# A nanobody against a Lactobacillus DUF2922 protein

The surface that this nanobody covers on its target, a DUF2922 domain-containing protein from Lactobacillus, is made of helix, strand and adjoining loops. Aliphatic side chains fill much of it, with charged and polar groups around them.

Target sequence: MAKKVLKLNFKNQKDKIKTITIANPKEGLSKEVVQGAMAKIVAAKAFSKEEVELYTSVDSAKYYTTQSDEIFDAE

Starting nanobody (VHH): QVQLQESGGGLVQAGGSLRLSCAASGSLDSFFLLGWYRQAPGKQRELVAAILSGGTKLYANSVKGRFTISRDNAANTVYLQMNSLKPEDTAVYYCNVLNYTRRRSGGDYWGQGTQVTVSS

Predicted structure:
Amino acid sequence: MAKKVLKLNFKNQKDKIKTITIANPKEGLSKEVVQGAMAKIVAAKAFSKEEVELYTSVDSAKYYTTQSDEIFDAE
Amino acid sequence: QVQLQESGGGLVQAGGSLRLSCAASGSLDSFFLLGWYRQAPGKQRELVAAILSGGTKLYANSVKGRFTISRDNAANTVYLQMNSLKPEDTAVYYCNVLNYTRRRSGGDYWGQGTQVTVSS
């Protein structure tokens, strides 16, 4: 069974990747819509933790699909 | 295709509470981002709270702990509960919906705004 998520990757103020994960993403997503949403979050300049701004620039957006195939299930 | 109408603004004393509502003319089931923005006179419009598809909520540091964004899917309505209001929260508050779409444009809808005024 495959599970799909959408990961929105940002760089924080320390140039480290910070990710927002969207479960059960819908289809019909354009580059422009994703970039627009991420730009809104970056432009806010208002999300910090321990004085490090979490979302200072856009890095990437990716779908991740994970599949597991059961060999057995111990009841 | 989605029309948004904010309501619930008004004049309130510092320390008070207001609940803003944003009624959508169409379904919100396809949202990618639901947001509340505010714009004070002479300042740029700023994002104060958002819900992303999948349920993640984001709050600007200036409102965290005081404001709560939520939605009622059945009523096609987004809410902003604003507690412990301060004079610096005075602004026009705008609702924003960004839908999933394959198009380069469209899917980004704004309301006309509702005024919140917090007196000391």

Residues are numbered sequentially along each chain, without an antibody numbering scheme. All structures and binding outcomes here come from computation, and none has been measured. Each round alters the parent sequence, meaning the best design so far, and is compared with it.

## 1. p.Asn96Glu

With p.Asn96Glu in CDR3, the predicted affinity stays about where it was. The binder's hydrogen bond to target Lys40 becomes a salt bridge, while neighboring contacts reshuffle. Binder Asp108 already pairs with this lysine, so a second acid may have little to add. The parent sequence stands.

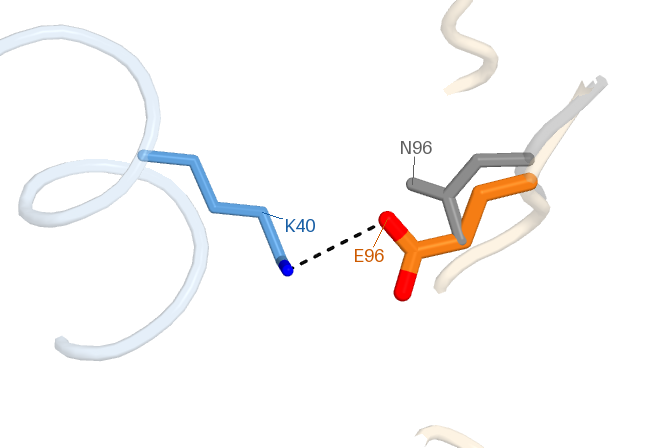
Close-up of p.Asn96Glu beside target Lys40, with the old side chain in gray, the new one in orange and the target in blue. Each close-up shows one of several predicted models, with close polar atoms joined by dashes; the text counts only contacts that most of the models share.

## 2. p.Tyr100Asp

Modelling places p.Tyr100Asp, also in CDR3, above the parent sequence. The tyrosine lies against target Lys26 and Leu29 and hydrogen bonds to the Lys26 backbone, whereas aspartate keeps only the Leu29 contact. Binder Thr101 and Arg102 lose backbone bonds, but binder Phe32, Leu33 and Leu98 gain contacts with target Val33, Lys40 and Gly36, respectively. Removing the ring may let the binder settle closer to the helix. The swap is carried forward.

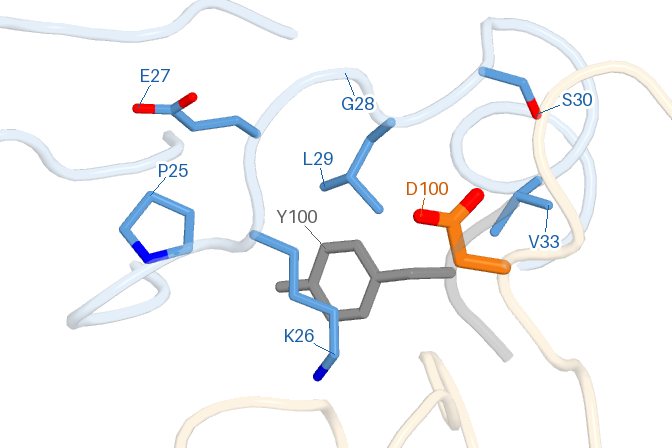
Close-up of p.Tyr100Asp with target Pro25 through Ser30 and Val33.

## 3. p.Leu33Arg

The binder bearing p.Leu33Arg in CDR1 is predicted to fall far short of the parent sequence. The leucine rests on target Ala37 and Lys40; with arginine, no reliable bound arrangement emerges. A positive charge is probably hard to accommodate between a methyl group and a lysine. Leucine stays.

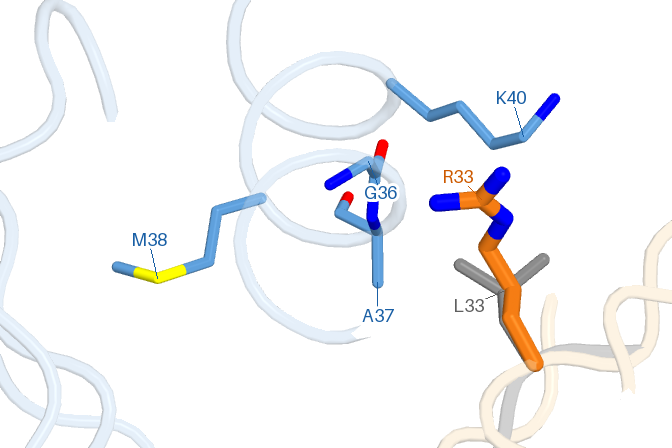
The p.Leu33Arg variant laid onto the earlier design's pose, with target Gly36, Ala37, Met38 and Lys40.

## 4. p.Ser53Ile

Against the parent sequence, p.Ser53Ile in CDR2 is predicted to make a better binder. Serine only grazes target Ile22 and Lys26, while isoleucine sits against both. Elsewhere, binder Asp100 shifts from target Leu29 to Ser30, and the backbone of binder Ser105 bonds to target Glu32. The extra reach at position 53 plausibly fills a gap. Isoleucine joins the parent sequence.

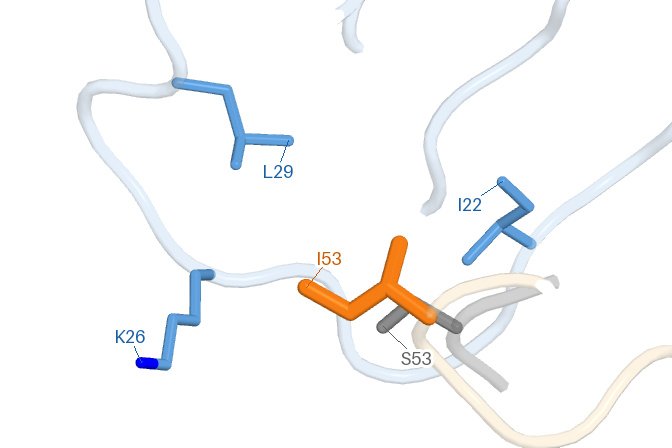
Close-up of p.Ser53Ile with target Ile22, Lys26 and Leu29.

## 5. p.Leu52Phe/p.Arg103Gly

In the models, p.Leu52Phe/p.Arg103Gly appears favorable to binding. In CDR2, phenylalanine retains the leucine's contacts with target Ile22 and Ile41 and extends to Leu8, which binder Phe32 releases. In CDR3, an arginine that scarcely meets target Glu32 gives way to a glycine that bonds to it through the backbone. Binder Thr56 also gains a bond to the backbone of target Thr21, though binder Leu33 and Ile53 each shed a contact.

Fuller nonpolar packing and a more pliable loop could both help, but their contributions cannot be separated. Both swaps are kept.

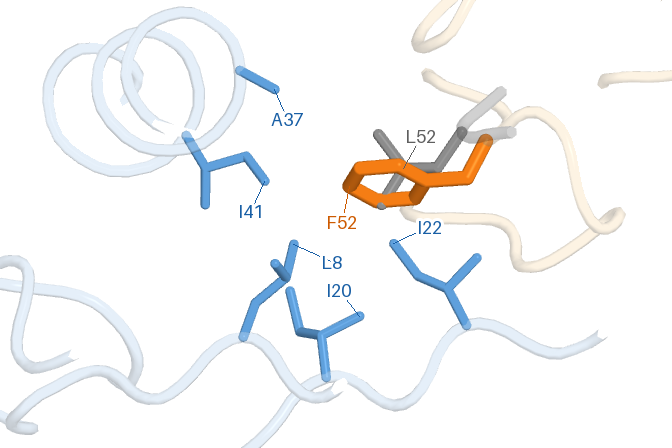
Close-up of p.Leu52Phe with target Leu8, Ile20, Ile22, Ala37 and Ile41.

## 6. p.Gly106Pro

With p.Gly106Pro in CDR3, computed affinity is essentially unchanged. The glycine has no lasting contact with the target, while the proline ring touches target Glu32 and Val33. Proline also restricts the backbone, which might offset the added contact. The swap is set aside.

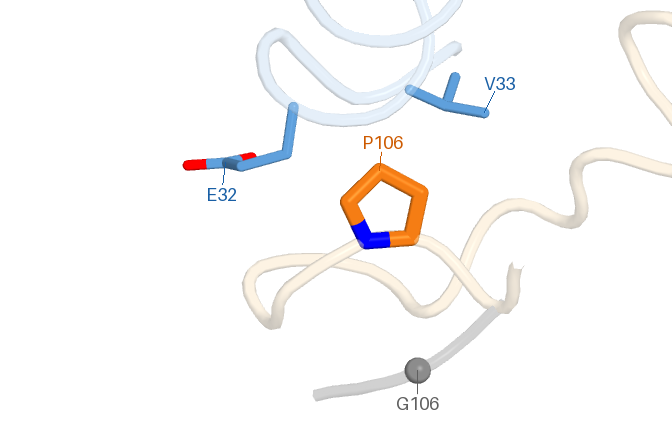
Close-up of p.Gly106Pro with target Glu32 and Val33, the old binder laid onto the new pose.

## 7. p.Ser30Ile

Calculation puts p.Ser30Ile in CDR1 level with the parent sequence. Either side chain merely brushes target Lys26, and target Ile22 exchanges its contact with binder Phe32 for one with binder Thr56. The added hydrocarbon apparently finds little to cover, and the binder keeps its serine.

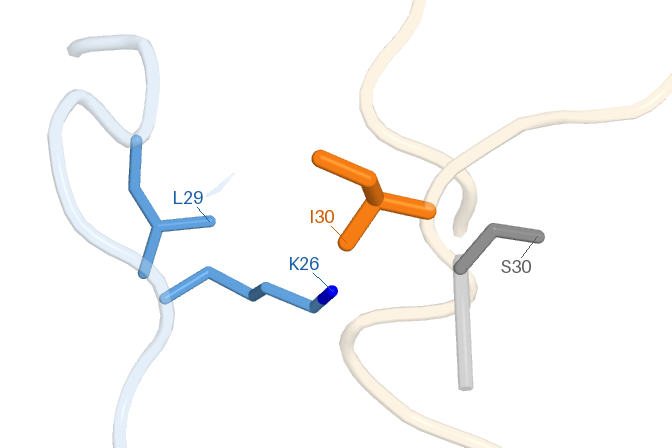
Close-up of p.Ser30Ile with target Lys26 and Leu29.

## 8. p.Leu33Met

The binder bearing p.Leu33Met is expected to perform like the parent sequence. Leucine now touches only target Ala37, and methionine adds Lys40, while binder Phe32 and Phe52 lose target Ile22 and Ile41, respectively. Taken with the arginine result, this suggests that the site accepts a flexible nonpolar chain much more readily than a positive one. Leucine remains.

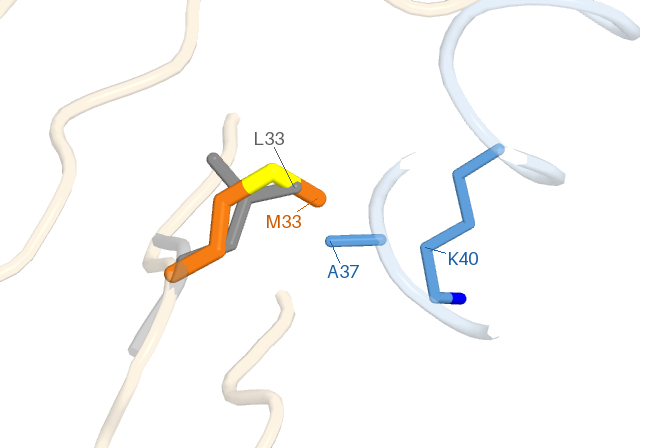
Close-up of p.Leu33Met with target Ala37 and Lys40.

## 9. p.Gly54His

Relative to the parent sequence, p.Gly54His in CDR2 is predicted to leave a poorer binder. Glycine skims target Ile22, Ala23 and Asn24. Histidine leans on Asn24 and hydrogen bonds to its backbone, but binder Ile53 loses target Lys26. The ring may displace its neighbor, or the loop may need a backbone shape that glycine adopts most easily. Glycine is retained.

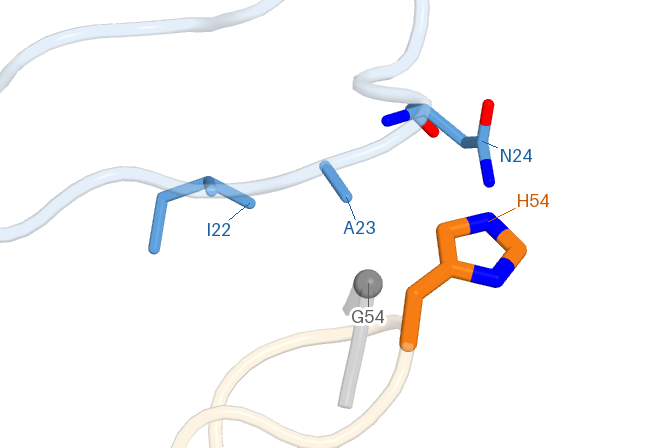
Close-up of p.Gly54His with target Ile22, Ala23 and Asn24.

## 10. p.Phe32Met

It seems from the prediction that p.Phe32Met in CDR1 matters little for binding. Phenylalanine spans target Leu6, Ile22, Leu29, Val33, Val34 and Ala37, of which methionine keeps Leu29, Val33 and Ala37. Binder Thr56 takes up target Ile22 and binder Leu33 reaches target Lys40, perhaps compensating. An aromatic ring looks dispensable here, though the parent sequence keeps it.

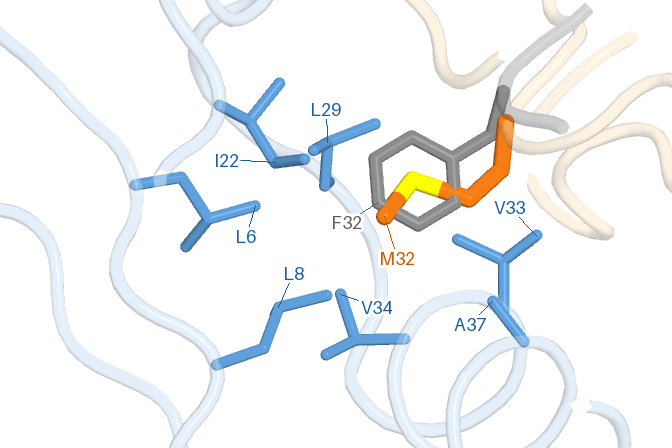
Close-up of p.Phe32Met with target Leu6, Leu8, Ile22, Leu29, Val33, Val34 and Ala37.

## 11. p.Leu98Ser

With p.Leu98Ser in CDR3, the predicted affinity falls. Leucine lies along the target helix, covering Val33, Gly36, Ala37 and Lys40; serine offers just a hydrogen bond to Lys40. Binder Asn96 loses its own bond to that lysine, and binder Asp100 loses its bonds to target Ser30. The new polar contact seems a poor exchange for nonpolar cover that may also position the loop. The swap is dropped.

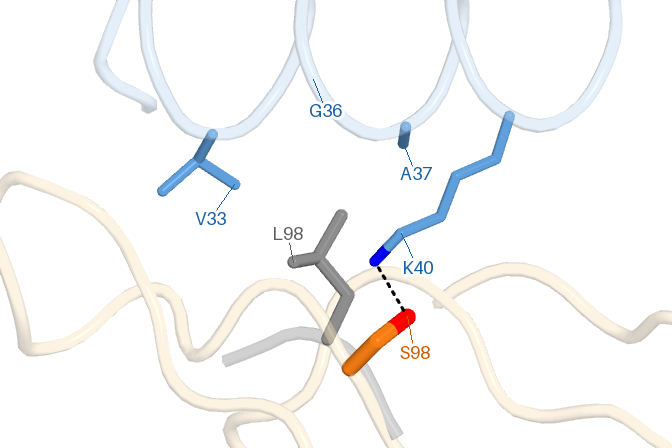
Close-up of p.Leu98Ser with target Val33, Gly36, Ala37 and Lys40.

## 12. p.Phe52Lys

Modelling ranks p.Phe52Lys far below the parent sequence. Phenylalanine nestles among target Leu8, Ile22 and Ile41, and the lysine variant cannot be placed on the target with confidence. Leucine also occupies this site in earlier designs, so the likely problem is burying a charge among hydrocarbons with no partner for it. Phenylalanine stays.

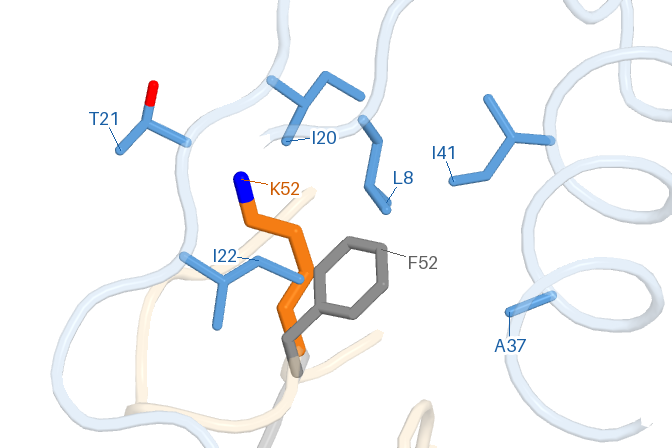
Close-up of p.Phe52Lys with target Leu8, Ile20, Thr21, Ile22, Ala37 and Ile41.

## 13. p.Lys57Thr

The binder bearing p.Lys57Thr in CDR2 is predicted to match the parent sequence. Neither residue makes a persistent contact with the target, which probably explains why removing the charge has so little effect. The parent sequence is unchanged.

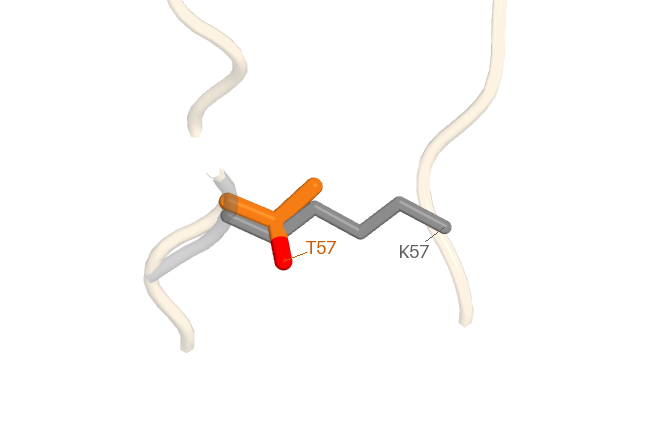
Close-up of p.Lys57Thr, with no target residue near enough to be drawn.

## 14. p.Ile53Asp

Against the parent sequence, p.Ile53Asp leaves predicted binding much the same. Aspartate preserves the isoleucine's contact with target Lys26 and adds a hydrogen bond to its backbone. The backbone of binder Phe31 also bonds to that lysine, while binder Phe52 loses target Ile41. Since both residues engage Lys26 and the original serine hardly does, reaching it may matter more than being hydrophobic. Isoleucine is kept.

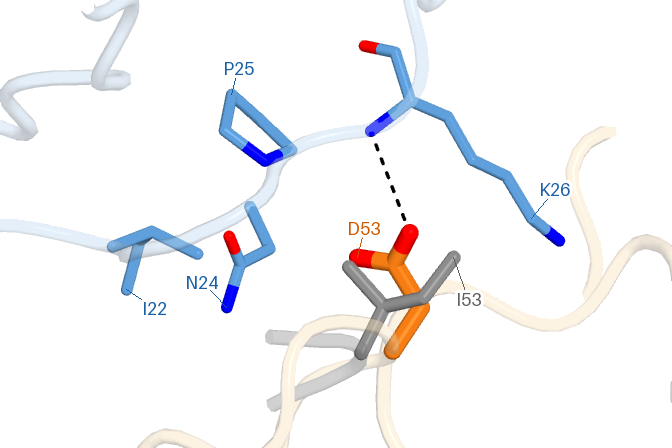
Close-up of p.Ile53Asp with target Ile22, Asn24, Pro25 and Lys26.

## 15. p.Asp108Glu

In the models, p.Asp108Glu in CDR3 appears inconsequential for binding. Both acids form a salt bridge with target Lys40. With the longer one, the lysine gains a hydrogen bond from binder Tyr37 and parts from binder Asn96 and Leu98. Its flexibility presumably allows either arrangement. Aspartate remains.

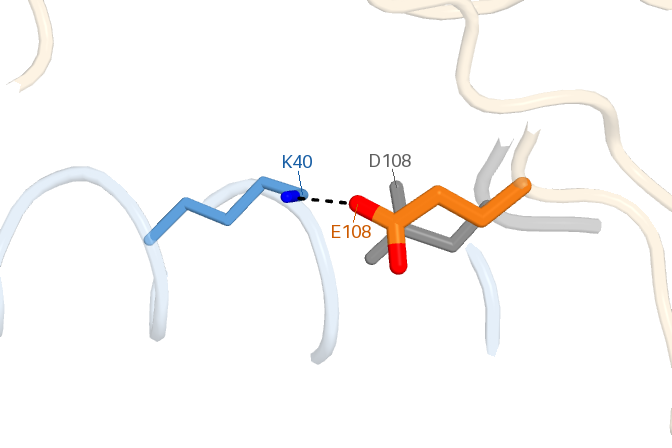
Close-up of p.Asp108Glu with target Lys40.

## 16. p.Leu58Gly

With p.Leu58Gly in CDR2, the computed affinity drops sharply. Leucine bridges target Ile20, Ile41 and Phe47, whereas glycine keeps only a faint touch on Phe47. Binder Phe52 also loses target Ile41, although binder Asn61 gains contact with target Phe47. Removing the side chain probably leaves a hollow in the nonpolar interface and loosens the packing beside it. The swap is not adopted.

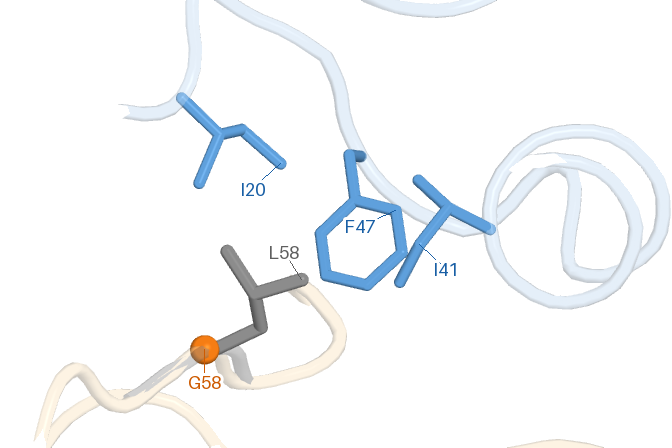
Close-up of p.Leu58Gly with target Ile20, Ile41 and Phe47.

## The resulting design and what the target asks of it

The best design overall is the one from round 5, carrying p.Leu52Phe/p.Ser53Ile/p.Tyr100Asp/p.Arg103Gly. It is predicted to bind far better than the starting nanobody, and its interface is modelled with confidence.

Final sequence: QVQLQESGGGLVQAGGSLRLSCAASGSLDSFFLLGWYRQAPGKQRELVAAIFIGGTKLYANSVKGRFTISRDNAANTVYLQMNSLKPEDTAVYYCNVLNDTRGRSGGDYWGQGTQVTVSS

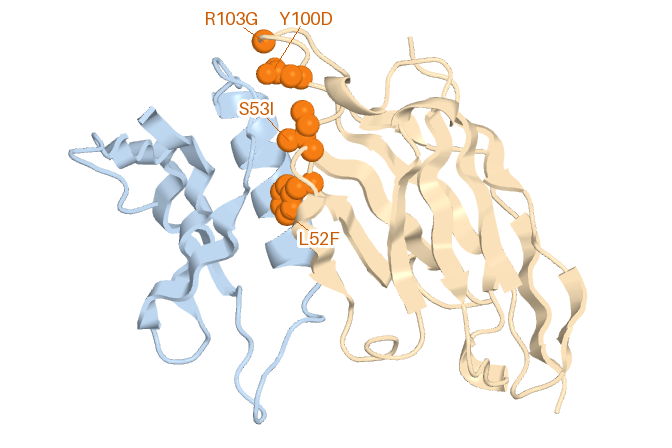
The whole final complex, with the target in pale blue, the binder in pale orange and the side chains that differ from the start as orange spheres.

The predictions favor continuous nonpolar cover of the target's strands and helix. Binder positions 52 and 58 call for substantial hydrophobic side chains over target Leu8, Ile20, Ile22, Ile41 and Phe47, and position 98 for a leucine-like one along Val33 to Lys40. Beside them, binder position 32 accepts phenylalanine or methionine, and position 33 leucine or methionine.

Around this core, the models favor a residue at binder position 53 that reaches target Lys26, and glycine at 54. At position 100 they prefer aspartate to tyrosine, and in the final design it bonds to target Ser30. Binder Gly103 bonds to target Glu32, but its benefit is seen only together with Phe52. Target Lys40 pairs with either acid at binder position 108, and another at 96 adds nothing evident. Framework Leu47 and Asn61 of the binder meet the target around Phe47 and remain untested.

The predictions argue most strongly against a positive charge at binder position 33 or 52 and against removing the side chain at 58. They also disfavor serine at 98 and histidine at 54, even though each makes a new hydrogen bond.